User: What surface does this minibinder cover on its target, a flavin reductase like domain-containing protein from Methanothrix?

Target sequence: MPVVLISTVSKEGIRNAAPWGCIMPILRPLDEIAIASWLKRDTLENIRDTGEFVVNVPTMDMKEAVDICAKSFPPETDEFEEAGLLPHPSAKVKPPGIAGCVAWMECELAEEILREKYSLIVGRVVHLEGNDDFFDEKGGMDFERARPMSMIVGPDGVCYTHPARGGL

Starting binder: HRSREQLFEDIEELFRLANLQNLRAIGVSEEELERLANLPFQEFMEEFYEIMEKYFEENGGMEDYPMDFKGMRSLLH

Expert: A broad, largely nonpolar face with charged edges. The binder's first helix crosses the target's Leu128, Phe135 and Phe143, while its third and fourth helices lie around Met1, Cys22 and Met24. Every structure and binding verdict here is computed, with no experiment behind it. Below, substituted residues are the binder's, and their partners are the target's.

User: Arg2, in the opening loop, forms a salt bridge with Asp132 and rests on Phe135. What would you expect from arginine 2 to glutamine?

Expert: Expect roughly unchanged binding, so the starting design remains the incumbent. Glutamine keeps Phe135 but loses the salt bridge, which probably contributes little at this edge.

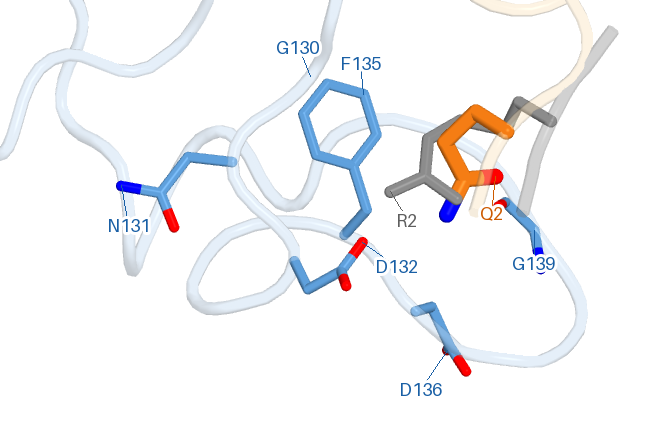
Arginine 2 to glutamine near the target's Asp132 and Phe135, with the old side chain gray, the new one orange and target residues blue. Throughout, dashed lines are the polar contacts of just the one model drawn; the text follows the consensus of the predictions, so the two can differ.

User: In the first helix, Arg4 pairs with Asp31 and hydrogen-bonds to Val125's backbone; Ala18 lies against Met1 and Pro2. Do arginine 4 to leucine and alanine 18 to valine together weaken predicted binding?

Expert: Yes, it is predicted to be weaker, and both are dropped. Leu4 loses those polar contacts and only grazes Leu128. Val18 keeps alanine's backbone hydrogen bond to Met1 and adds Ser150 and Pro163. Lost polar contacts or crowding by the branched valine could be responsible; this step cannot separate them.

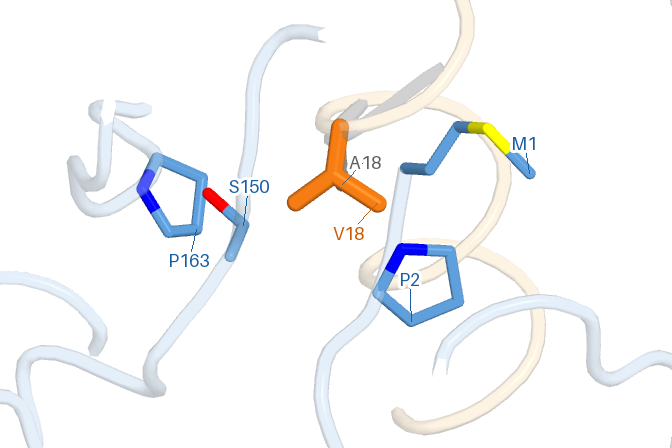
Alanine 18 to valine beside Met1, Pro2, Ser150 and Pro163.

User: Phe8 sits against Pro25, Leu30 and Leu128. True or false: phenylalanine 8 to tyrosine strengthens predicted binding.

Expert: False; it is essentially unchanged, and the incumbent stays. Tyrosine keeps Leu30 and trades the others for Arg28 and Pro29, apparently an even exchange.

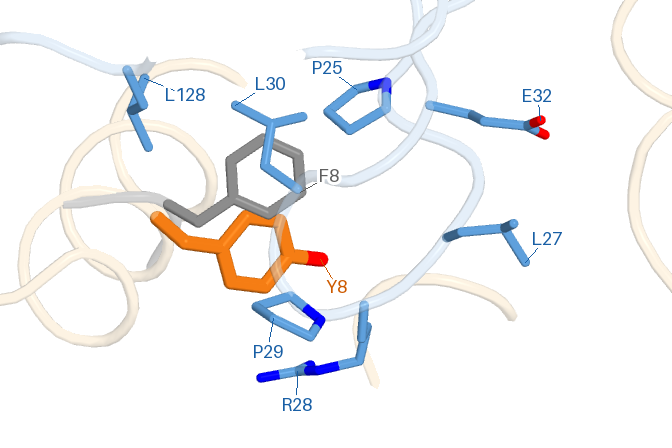
Phenylalanine 8 to tyrosine near Pro25, Arg28, Pro29 and Leu30.

User: His1 grazes Asp132, and Asp10, in the first helix, touches Phe135. What would you expect from histidine 1 to serine with aspartate 10 to glutamate?

Expert: Expect stronger binding, probably, and this pair becomes the incumbent. Ser1 makes no lasting contact. Glu10 lies against Phe135, Gly140 and Met141, hydrogen-bonds to Met141's backbone and takes over a salt bridge to Arg165 from the binder's Glu13. Its extra methylene plausibly supplies the reach, although neither substitution is tested alone.

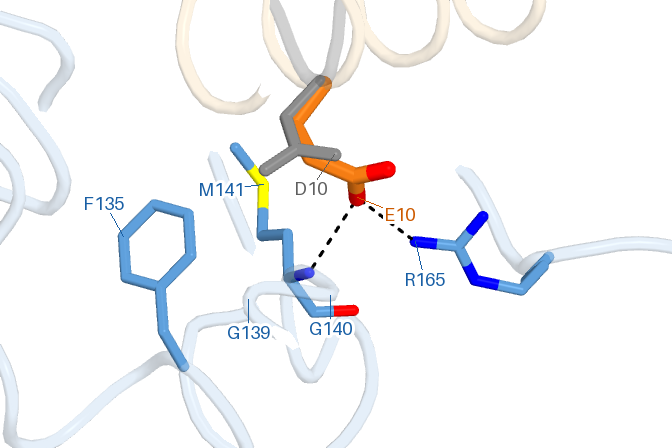
Aspartate 10 to glutamate among Phe135, Gly140, Met141 and Arg165.

User: Further along that helix, Asn22 touches Met1, Ile152 and Val153 and hydrogen-bonds to Val153's backbone. Does asparagine 22 to glutamine weaken predicted binding?

Expert: No, it is about the same, and the incumbent stays. The longer amide keeps all these contacts, so either length seems to fit.

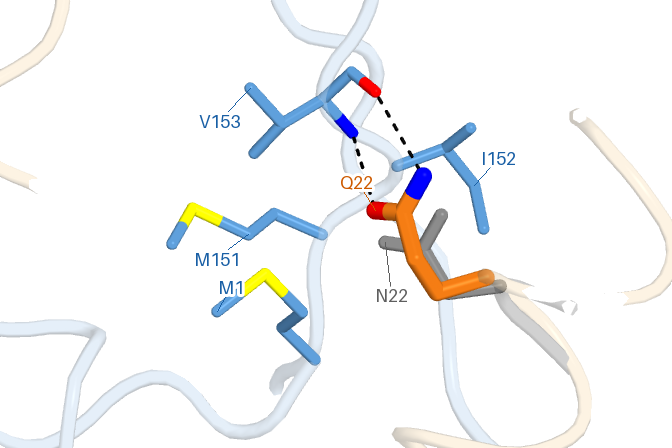
Asparagine 22 to glutamine beside Met1, Ile152 and Val153.

User: In the incumbent, Arg2 touches Gly130, Phe135 and Gly139, bonding to Gly130's backbone and pairing with Asp132. True or false: arginine 2 to proline strengthens predicted binding.

Expert: False; it hardly moves, so arginine stays. Proline retains Phe135 and Gly139, while the binder's Ser1 gains a hydrogen bond to Asp132. As with glutamine, the salt bridge looks dispensable.

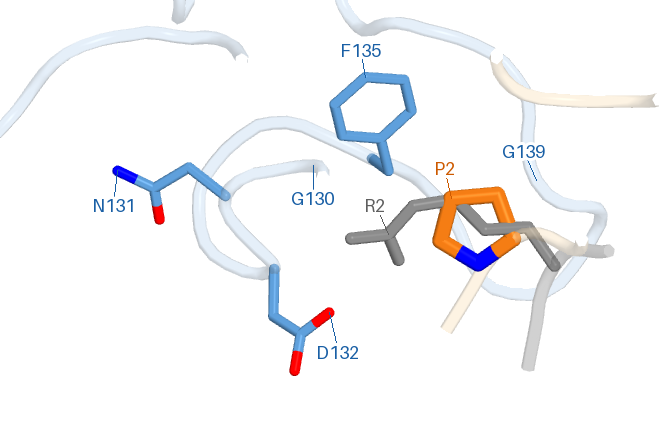
Arginine 2 to proline near Asp132, Phe135 and Gly139.

User: What would you expect from combining arginine 2 to proline with asparagine 22 to glutamine, replacing the residues that bond to Gly130, Asp132 and Val153?

Expert: Expect roughly unchanged binding, with neither carried forward. Each makes the contacts it makes alone, and these distant sites appear to act independently.

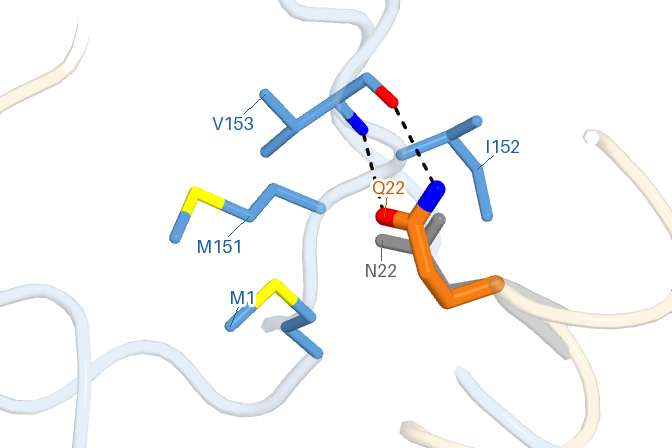
Asparagine 22 to glutamine in the combined variant, beside Met1, Ile152 and Val153.

User: Pro66, in the fourth helix, only brushes Ser37 and Trp38. Does proline 66 to alanine weaken predicted binding?

Expert: No, it is much the same, and the incumbent stays. Alanine has no stable partner, but there was probably little to lose.

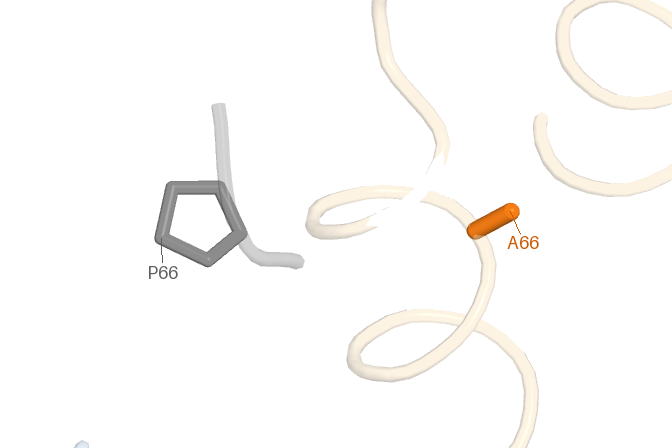
Proline 66 to alanine, with the old binder laid onto the new pose and no target residue close enough to draw.

User: Phe8 now rests on Leu30, and Glu12 pairs with Arg28. True or false: phenylalanine 8 to methionine with glutamate 12 to glutamine strengthens predicted binding.

Expert: False; it is essentially unchanged, and neither is kept. Met8 touches Leu30 and Leu128, while Gln12 loses the salt bridge. A flexible hydrophobic chain seems able to replace the ring, though opposing effects could cancel.

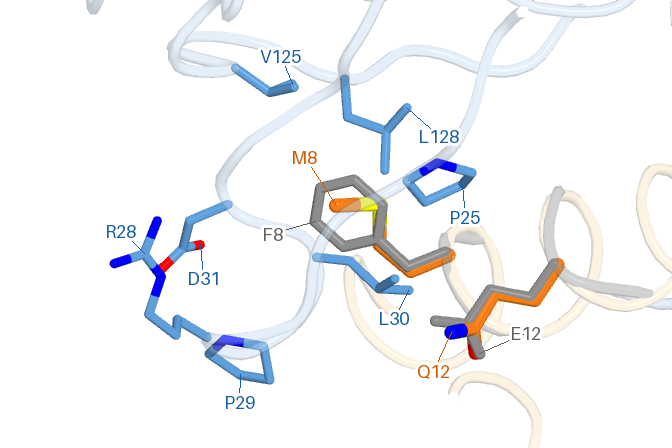
Phenylalanine 8 to methionine and glutamate 12 to glutamine near Arg28, Leu30 and Leu128.

User: Leu14 nestles among Met141, Phe143, Pro148 and Pro163; Leu75, in the fourth helix, skims Met24, Ile26 and their neighbours. What would you expect from leucine 14 to phenylalanine with leucine 75 to alanine?

Expert: Expect similar binding, leaving the incumbent in place. Phe14 gives up Met141 but adds Pro2, Val57 and Met149, and Ala75 just grazes Ile26. The pocket apparently accommodates a ring, though the pair brings no net gain.

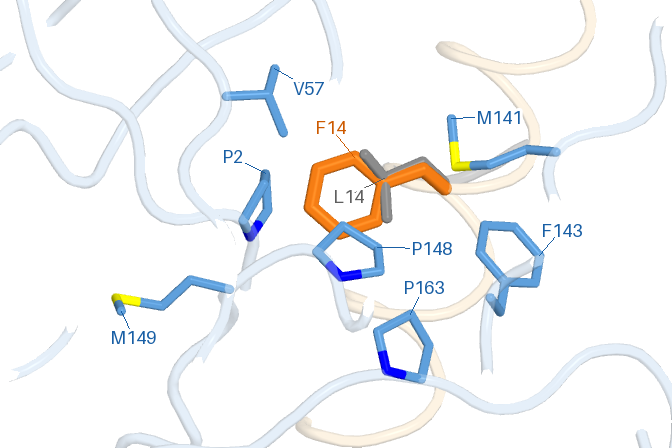
Leucine 14 to phenylalanine among Pro2, Val57, Phe143, Pro148 and Pro163.

User: In the fourth helix, Tyr65 touches Val158, and Met67 touches Met1 and Cys22. Do tyrosine 65 to phenylalanine and methionine 67 to phenylalanine weaken predicted binding?

Expert: No, it holds level, and the incumbent stays. Phe65 keeps Val158, suggesting the hydroxyl matters little. Phe67 adds Met151 and Val153, but the binder's Asp68 loses its salt bridge to Arg115, possibly offsetting that.

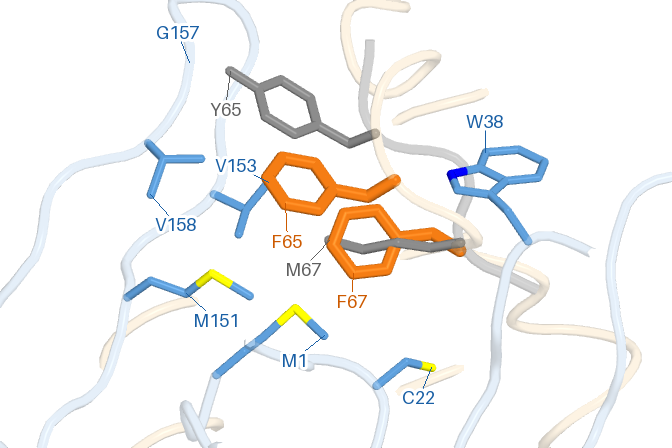
Tyrosine 65 and methionine 67 to phenylalanine near Met1, Cys22, Met151 and Val158.

User: Arg4 still bonds to Asp31 and Val125, while Glu13 merely brushes Arg165. True or false: arginine 4 to glutamate with glutamate 13 to tyrosine strengthens predicted binding.

Expert: False; it is essentially unchanged, so neither is kept. Glu4 loses both bonds and rests on Leu128. Tyr13 lies against Phe143 and Arg165 and hydrogen-bonds to Gly166's backbone. Either tyrosine compensates or Arg4 is dispensable, which would point to Val18 as the earlier problem.

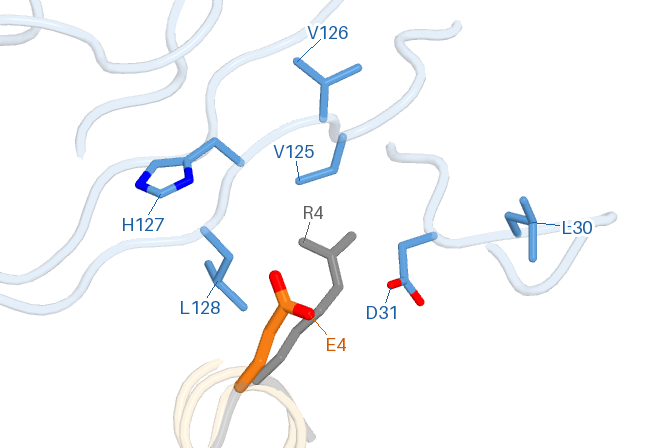
Arginine 4 to glutamate near Asp31, Val125 and Leu128.

User: In the third helix, Phe48 touches Met1 and Tyr49 touches Met24. What would you expect from phenylalanine 48 to methionine with tyrosine 49 to glycine?

Expert: Expect roughly unchanged binding, and the incumbent stays. Neither replacement holds a contact, so these rings probably add little. Other binder residues also cover both methionines.

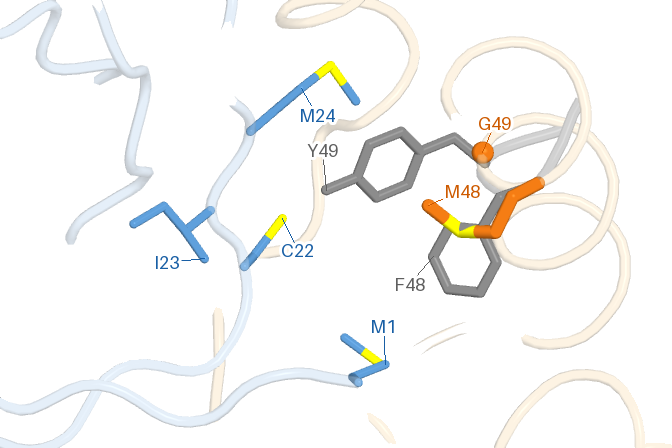
Phenylalanine 48 to methionine and tyrosine 49 to glycine near Met1 and Met24.

User: At that same Met24 contact, does tyrosine 49 to tryptophan weaken predicted binding?

Expert: No, it is about the same, and tyrosine stays. Tryptophan reaches Met1 and Cys22 as well as Met24, yet this position seems indifferent to size.

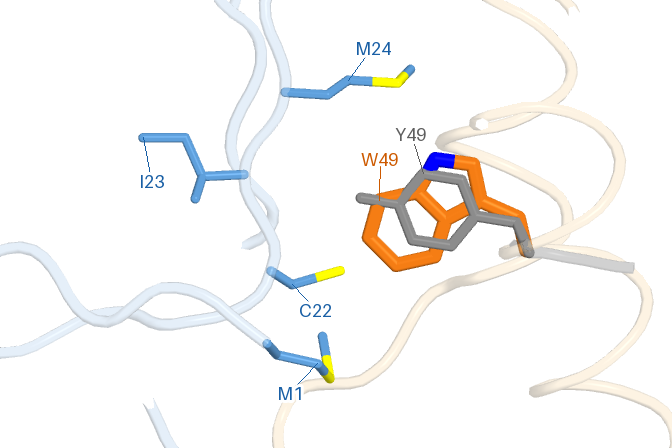
Tyrosine 49 to tryptophan beside Met1, Cys22 and Met24.

User: In the first helix, Leu17 touches Phe143 and Gln21 touches Ile152. True or false: leucine 17 to glutamate with glutamine 21 to asparagine strengthens predicted binding.

Expert: False; it barely shifts, and neither is kept. Glu17 still meets Phe143, presumably through its methylenes, while the shorter Asn21 only skims Ile152, His162 and Pro163.

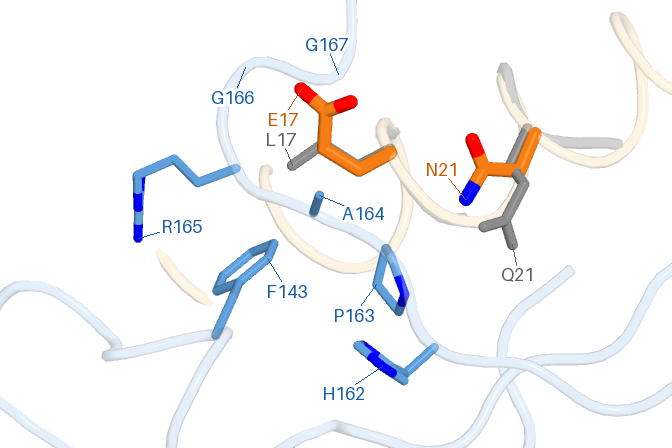
Leucine 17 to glutamate and glutamine 21 to asparagine near Phe143, His162 and Pro163.

User: Returning to Phe48 against Met1, what would you expect from phenylalanine 48 to leucine?

Expert: Expect little change in binding, so the incumbent stays. Leucine loses Met1, as methionine does, again suggesting a minor contact.

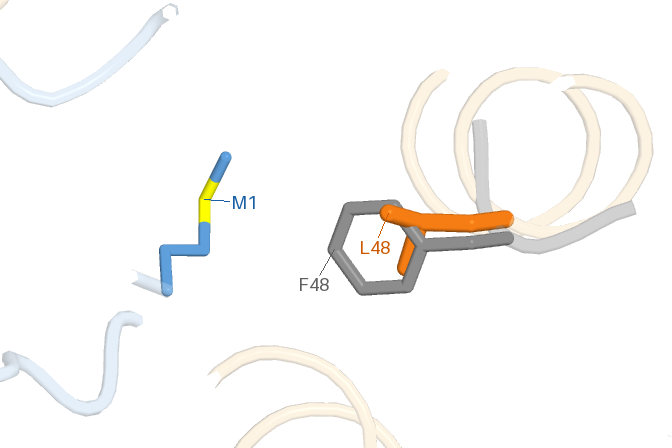
Phenylalanine 48 to leucine near Met1.

User: Tyr49 rests on Met24, and Tyr55, in the same helix, on Gly154. Do tyrosine 49 to leucine and tyrosine 55 to phenylalanine weaken predicted binding?

Expert: No, it is comparable, and neither is kept. Leu49 loses contact and Phe55 shifts to Pro155, so neither hydroxyl appears important.

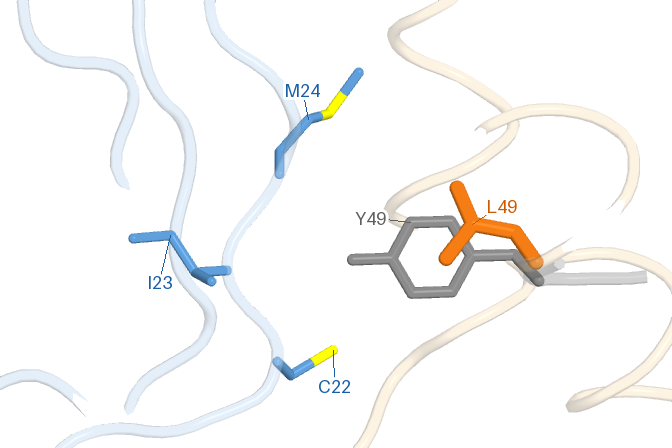
Tyrosine 49 to leucine near Cys22, Ile23 and Met24.

User: Asp68, in the fourth helix, forms a salt bridge with Arg115. True or false: aspartate 68 to valine strengthens predicted binding.

Expert: True, predicted binding improves, and this becomes the incumbent. Valine gives up the salt bridge and settles against Cys22, Trp38 and Tyr118. This sulfur-containing and aromatic patch likely suits a compact hydrophobic group better than a carboxylate, which is costly to strip of water.

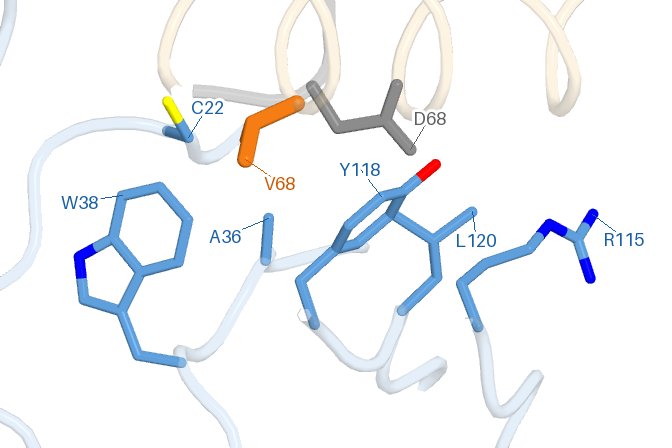
Aspartate 68 to valine among Cys22, Trp38, Arg115 and Tyr118.

User: Which design is best overall, and what does this target want?

Expert: The best carries histidine 1 to serine, aspartate 10 to glutamate and aspartate 68 to valine. It is predicted to bind far better than the start, with a confidently modelled interface.

Best binder: SRSREQLFEEIEELFRLANLQNLRAIGVSEEELERLANLPFQEFMEEFYEIMEKYFEENGGMEDYPMVFKGMRSLLH

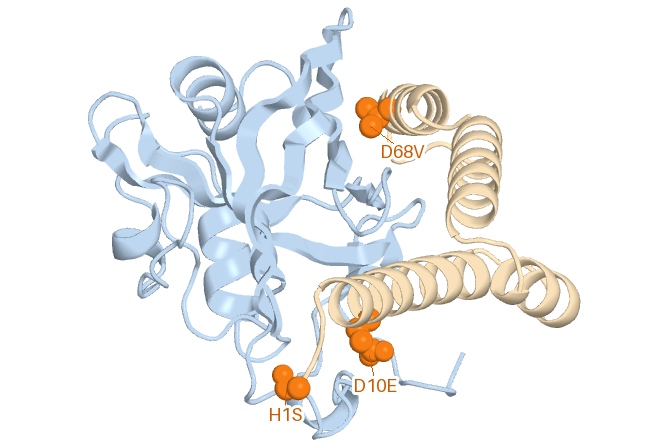
The whole final complex, target pale blue and binder pale orange, with side chains that differ from the start as orange spheres.

The predictions favor a compact hydrophobic residue at binder position 68, against the target's Cys22, Trp38 and Tyr118. They also favor glutamate at position 10, long enough to reach Met141 and Arg165, though that gain comes paired with Ser1.

The modelled interface otherwise rests largely on the binder's nonpolar Leu7, Ile11, Leu14, Phe15 and Met72. Of these only Leu14 is varied, and phenylalanine seems to fit there. Position 22 accepts either amide against the target's Val153, while positions 2, 8, 48 and 49 tolerate every replacement tried.

The predictions argue against aspartate at 68 and against combining Leu4 with Val18, so the small Ala18 is the cautious choice beside the target's Met1 and Pro2. They give little reason to add bulk merely for more contacts, or to preserve an edge salt bridge where nonpolar packing is available.